The target was endonuclease NucS from Bifidobacterium animalis subsp. lactis.

Target sequence: MRIIVADCCAEYTGRLSASLPLAKRVLLIKADNSLLIFSEIGSYKPLNWMLSPCTIKDITPQDADDDPATPTPEKIIRVQSTKTNDVLEVTLQHIYSDETHDLGTDPGLRKDGVEDHLQRYLAEQIERIGEGAKLVRREYPTAIGPVDIMAIDADGTHVAIEIKRHGGIDGVEQLTRYCELLNRDPLLAPVRGIFAAQTITPQAQVLAKDRGFDCLLLDYDDMKGTDDGALRLF

Starting minibinder: GSEEYKETAERLLDAAVKFFKKNGVDDMEAVNAIQVVEDILDQSKSDDDLYEAMDYAYENFGFTLDDFNQ

Modelled complex:
Amino acid sequence: MRIIVADCCAEYTGRLSASLPLAKRVLLIKADNSLLIFSEIGSYKPLNWMLSPCTIKDITPQDADDDPATPTPEKIIRVQSTKTNDVLEVTLQHIYSDETHDLGTDPGLRKDGVEDHLQRYLAEQIERIGEGAKLVRREYPTAIGPVDIMAIDADGTHVAIEIKRHGGIDGVEQLTRYCELLNRDPLLAPVRGIFAAQTITPQAQVLAKDRGFDCLLLDYDDMKGTDDGALRLF
Amino acid sequence: GSEEYKETAERLLDAAVKFFKKNGVDDMEAVNAIQVVEDILDQSKSDDDLYEAMDYAYENFGFTLDDFNQ
Repeated sequence: MRIIVADCCAEYTGRLSASLPLAKRVLLIKADNSLLIFSEIGSYKPLNWMLSPCTIKDITPQDADDDPATPTPEKIIRVQSTKTNDVLEVTLQHIYSDETHDLGTDPGLRKDGVEDHLQRYLAEQIERIGEGAKLVRREYPTAIGPVDIMAIDADGTHVAIEIKRHGGIDGVEQLTRYCELLNRDPLLAPVRGIFAAQTITPQAQVLAKDRGFDCLLLDYDDMKGTDDGALRLF
Repeated sequence: GSEEYKETAERLLDAAVKFFKKNGVDDMEAVNAIQVVEDILDQSKSDDDLYEAMDYAYENFGFTLDDFNQ
């Protein structure tokens, strides 16, 4: 990891074009040559970046004219995408620090804790899918991976449930694949699907309806039981 | 297959660039949005990456299935 603190501006050109005005910022250059630009305040996201595959060059500009009104920058970092030919050019007007650190191997991220909690709560509160519903199990195994929840409704129909924190069309497609596979088993069929999430995009709602799935909105705080006003009175 | 995935991913990325140009948006947010869509699609793990890119595009800049299919 290379870390630069500098007064910098940036120009991104290619398929779209934009710039950043001069300010004091942090630049991160990763081992794959990707470059990220951060400000002190604002969003947790970078102001701009260039992802790999890309090439990166340090350019030391030569002062052809001694113009005190436009001081020569100390360095220009040019990043060019090898895929798209887009260019990010970062002009370092003044460098406060430029250091490289070997971070070693990163163990990665843990699974999303909120999505795991939603799955646990829905399994414990399975009647949220319908009165008389019973849990078969969490993480029901299939040839393509485990279904988040398998249940049986009051009519004895098997129900495959896909759970997302933020439900999109990718989750509906995943539920589709599970239901197609599960419906090949005569001991389970017919299997119907429920797409359950805290939020569901309008695109995913349309797709779920077209696939014959029910959508279930999950309220994390209600399922957790933190806002039971009756308990607070006692 | 992988050839169908690559063709669809390229079409999605082109549609997203056209969407921003059509709407007169040419700023750092649009640049960043295109790079996020590209990064999702370049992971090329499964058809789920296509749907993840579509969902990101809708949530962040209102790109719809109609925009993709036009």

All structures and effects on binding described here were computed, not measured in a laboratory.

The first variant, D48W/Y51R/D55A/E59N, changed the binder's third helix. Asp48 had formed a salt bridge with target Arg177, while the other three had touched target Gly168 to Asp170, Glu173 and Thr201. Predicted binding was essentially unchanged. The helix met a different patch, with Trp48 against target Arg120, Ala123, Glu124 and Arg138, suggesting that its original contacts were replaceable. The starting sequence remained the working design.

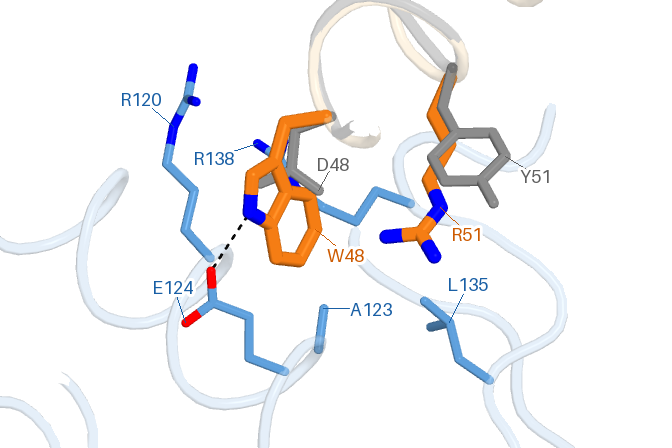
D48W/Y51R near target Arg120, Glu124 and Arg138, with the old binder overlaid on the new pose, old side chains in gray, new ones in orange and target residues in blue. The close-ups each come from a single predicted structure, whose polar contacts are dashed; the text counts only contacts that most of the models share.

In D26F/N32M/E52Y, Asp26 had hydrogen-bonded to the backbone of target Ser17, and Glu52 had grazed target Asp170. Asn32 had hydrogen-bonded to the target's Leu47 backbone and Asn48 while resting on Trp49. Predicted affinity fell sharply, and the binder could not be placed reliably. Methionine cannot reproduce an amide's hydrogen bonds, one possible cause among the three changes.

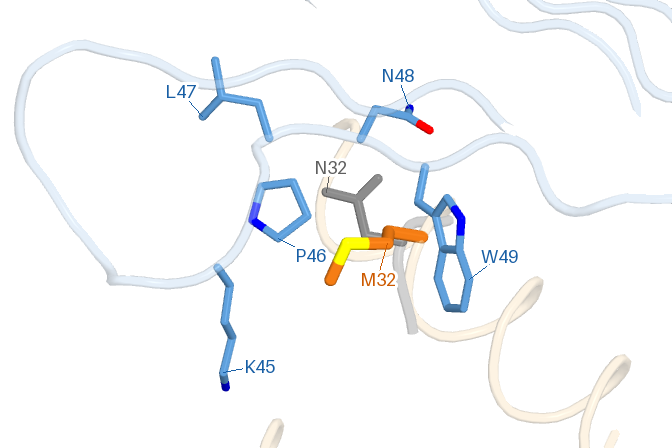
N32M beside target Leu47, Asn48 and Trp49.

V36D/D48S replaced a valine lying against target Trp49 and the aspartate paired with target Arg177. The calculation had no real preference, so the working design stayed. Asp36 kept the Trp49 contact and paired with target Lys45, perhaps offsetting the salt bridge lost at position 48.

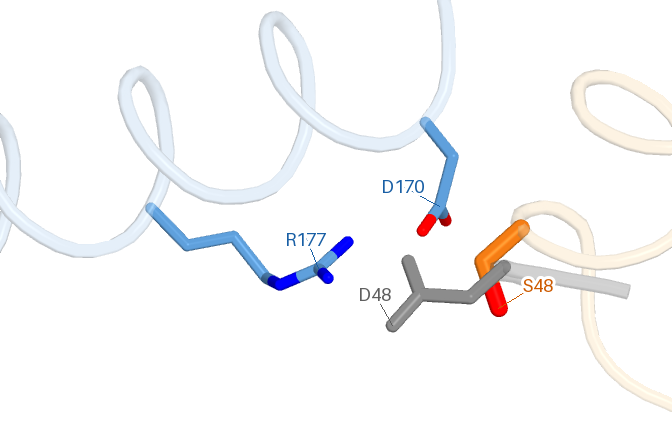
D48S with target Asp170 and Arg177.

V36D/S44R changed the same valine along with a loop serine that had no lasting target contact. Predicted binding again held level, and neither substitution was kept. The bridge to target Lys45 reappeared, but exposed charge pairs often yield little because water already solvates them well.

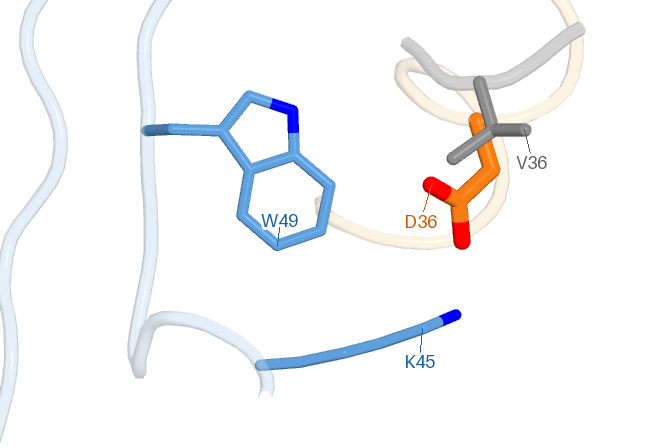
V36D with target Lys45 and Trp49.

Next came E38R/D39E/Q43E/E52A. Glu38 had paired with target Arg15 and Lys83, Asp39 had touched target Leu51, and the other two had made little or no contact. Predicted affinity rose, and this became the working design. Arg38 lay against target Thr84, close to the like charge of Arg15, and Glu39 stayed on Leu51. Meanwhile, binder Glu10 and Asp14 gained salt bridges to Arg15, and binder Leu13 packed against it. Removing Glu38 may have freed that arginine to engage the first helix, although no substitution was tested alone.

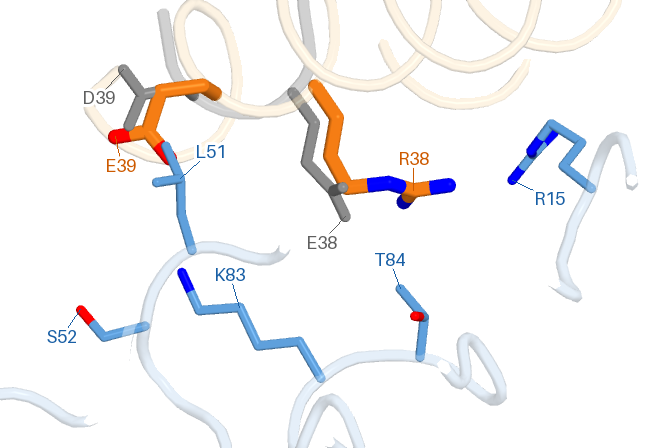
E38R/D39E among target Arg15, Leu51, Lys83 and Thr84.

S44R/S46D altered two loop serines, neither in regular contact with the target. The pair was predicted to improve binding and was carried forward. The binder shifted, bringing its Val31 onto target Ala18. Arg44 only brushed target Val114 and Asp46 found no steady partner, so their own contacts did not explain the gain.

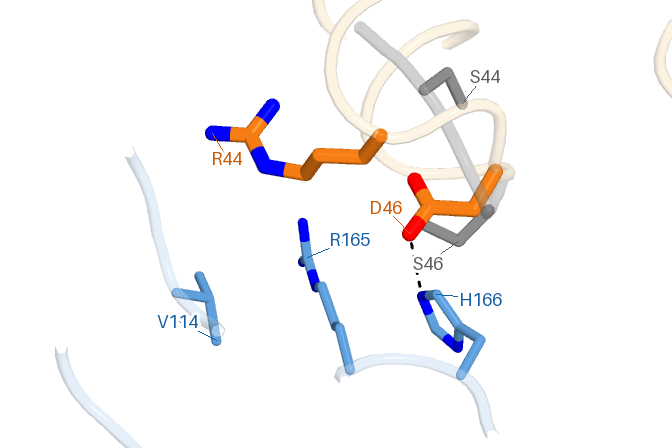
S44R/S46D with target Val114, Arg165 and His166, the old binder overlaid on the new pose.

F20V/N32L exchanged a phenylalanine that skimmed target Leu16 and the asparagine bonded to target Leu47 and Asn48. The calculation strongly disfavored it and gave no dependable binding position. Leucine is about the size of asparagine but lacks its polar group, so lost hydrogen bonds were a plausible cause, though F20V may have contributed.

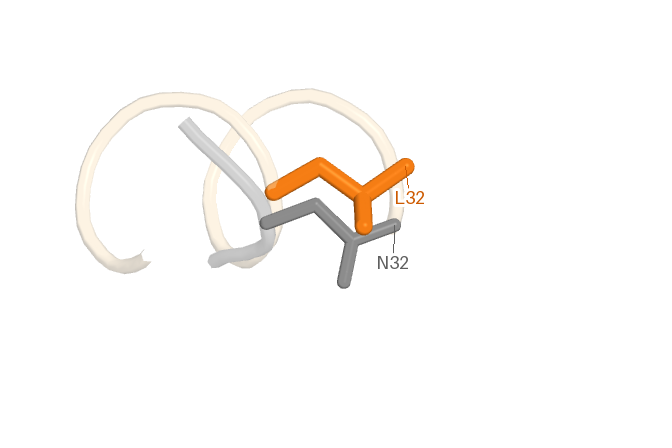
N32L, with the old binder overlaid on the new pose and no target residue near enough to draw.

In A30V/Q35I, Ala30 had lightly touched target Leu16, while Gln35 had lain against target Tyr12 and Trp49 and hydrogen-bonded to the latter, including its backbone. Predicted binding was reduced. In a shifted pose, Val30 met target Leu16, and Ile35 contacted both aromatics and Leu51. The added hydrophobic contact apparently did not repay the lost hydrogen bonds.

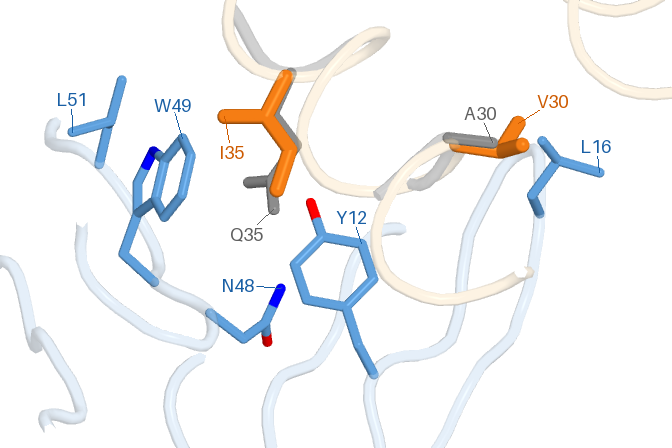
A30V/Q35I with target Tyr12, Leu16, Trp49 and Leu51, the old binder overlaid on the new pose.

L13E/Q35I/R44V/D48H changed that glutamine again, together with the leucine on target Arg15 and two residues with little or no target contact. It was inferior by the score. The binder moved, Glu13 paired with Arg15 while binder Glu10 lost its bridge, and His48 hydrogen-bonded to target Asp170. Ile35 again offered only packing, a likely weakness shared with the previous variant.

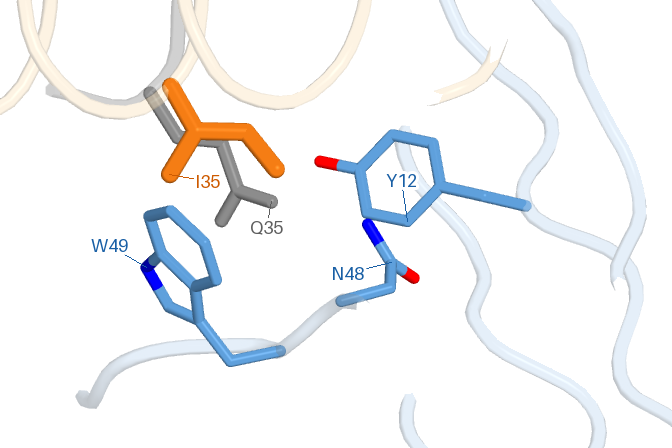
Q35I with target Tyr12, Asn48 and Trp49, the old binder overlaid on the new pose.

K21W/N32F/Q35I replaced a lysine resting on target Leu16 and both amides that bonded to the target's Leu47 to Trp49 stretch. Predicted affinity fell steeply, leaving no trustworthy model of the complex. Hydrophobic side chains probably could not satisfy the polar backbone groups there.

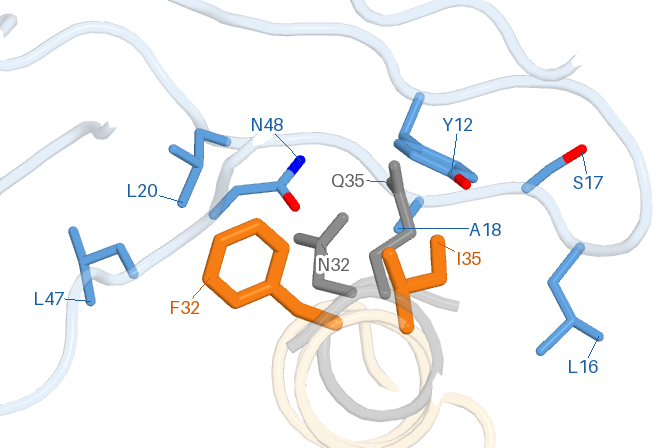
N32F/Q35I with target Tyr12, Leu47 and Asn48, the old binder overlaid on the new pose.

In V17A/V36D/D48S, Val17 had contacted target Arg15 and Leu16, Val36 had touched target Trp49, and Asp48 by now had no regular partner. The calculation favored this variant, which became the working design. Ala17 kept both contacts, Asp36 paired with target Lys45, and a shift brought binder Ile34 onto Arg15 and Leu16. Since V36D/D48S had been neutral earlier, the smaller alanine may have helped the target loop settle in, but the surrounding sequence had also changed.

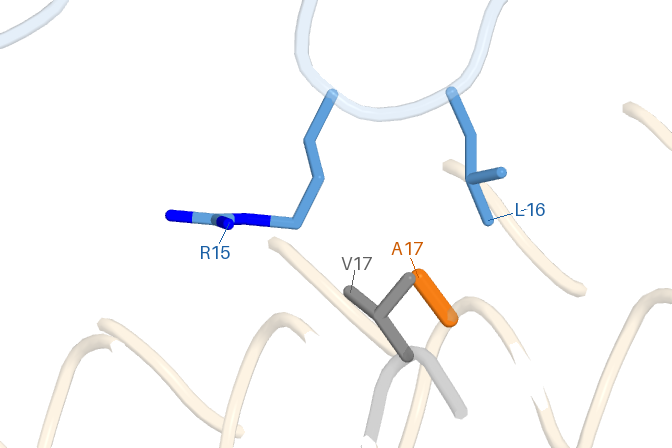
V17A beside target Arg15 and Leu16.

L13W/K21E/A30M/R38D involved Leu13 on target Arg15, Lys21 and Ala30 at target Leu16, and Arg38 on target Thr84. Predicted binding was greatly reduced. Met30 packed against Leu16, but Trp13 and Glu21 made no lasting contact. Asp38 paired with Arg15, which lost its bridges to binder Glu10 and Asp14. This fitted the idea that an acid at position 38 draws the arginine away from the first helix, although the bulky tryptophan could also have interfered.

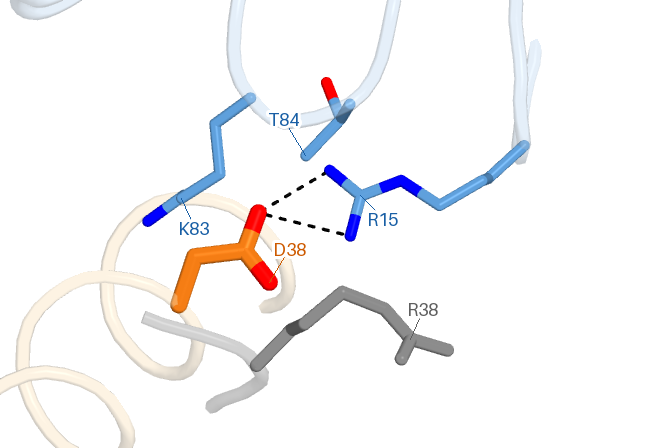
R38D with target Arg15, Lys83 and Thr84, the old binder overlaid on the new pose.

D14A/E39L replaced the aspartate paired with target Arg15 and a glutamate that touched target Leu51 and paired with Lys83. It was predicted to impair binding. Leu39 kept the Leu51 contact, while Ala14 hardly reached Arg15. The missing salt bridges were the likely cost, though their shares could not be separated.

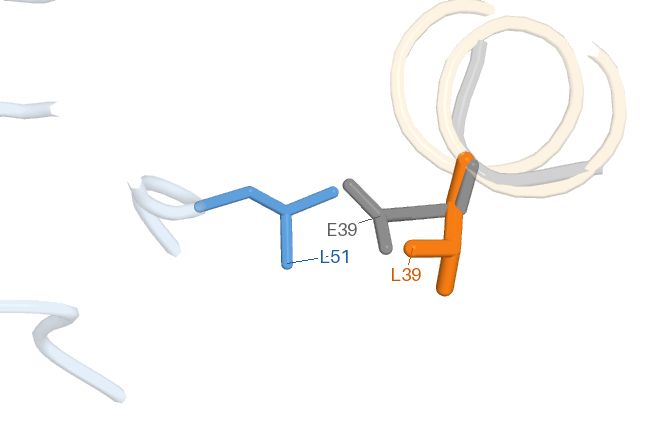
E39L beside target Leu51, the old binder overlaid on the new pose.

In D27E/M28F/N32Q/A53V, Asp27 had touched target Ala18, and Met28 had lain across target Ala18, Ser19, Leu20 and Asn48. Asn32 had made its usual hydrogen bonds, and Ala53 had no stable contact. The variant was far inferior by the score, and its placement was uncertain. Glutamine retains the amide, so its extra length may have spoiled the geometry, or the rigid Phe28 may have fitted poorly.

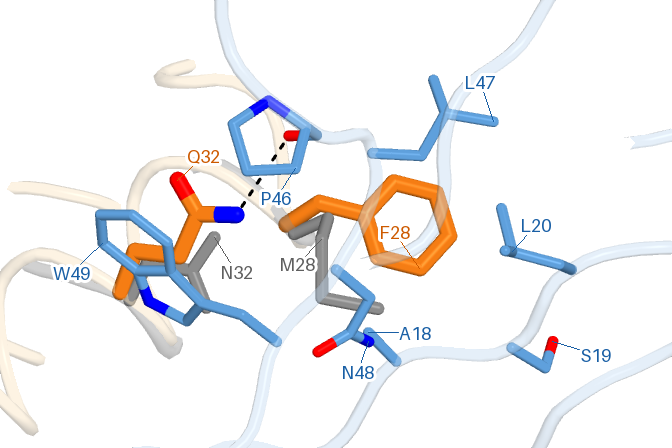
M28F/N32Q with target Ala18, Leu20, Leu47 and Asn48, the old binder overlaid on the new pose.

The best design overall carried V17A/V36D/E38R/D39E/Q43E/S44R/S46D/D48S/E52A. Its predicted binding was much improved over the start, and its interface was modelled with confidence.

Final sequence: GSEEYKETAERLLDAAAKFFKKNGVDDMEAVNAIQDVREILDERKDDSDLYAAMDYAYENFGFTLDDFNQ

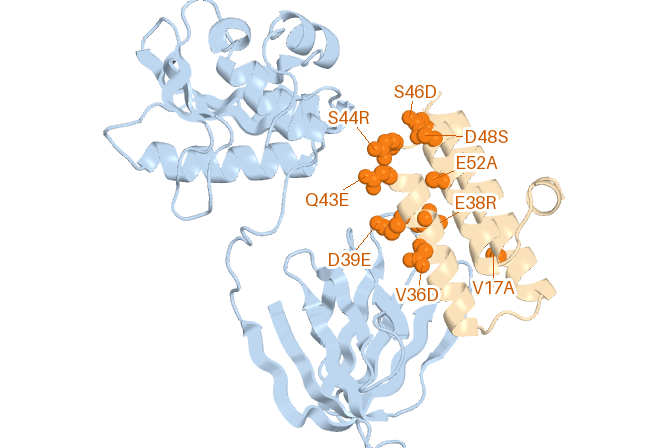
The final complex, with the target in pale blue, the binder in pale orange and side chains that differ from the start as orange spheres.

Against this target, the predictions favored a second helix with Asn32 and Gln35 hydrogen-bonding to the target's Leu47 to Trp49 stretch, flanked by hydrophobic Met28, Val31 and Ile34. On the first helix, they favored acidic Glu10 and Asp14 around target Arg15, with Leu13 and a small Ala17 supplying packing. Binder acids at 39 and 42 complemented target Lys83, and one at 36 complemented target Lys45, while the third helix's contacts appeared dispensable.

The calculation disfavored every variant that replaced Asn32 or Gln35, returned an acid to position 38, or removed the acids at 14 and 39. Those substitutions always came in combinations, but together they suggested preserving well-placed polar partners and avoiding trading them for hydrophobic bulk.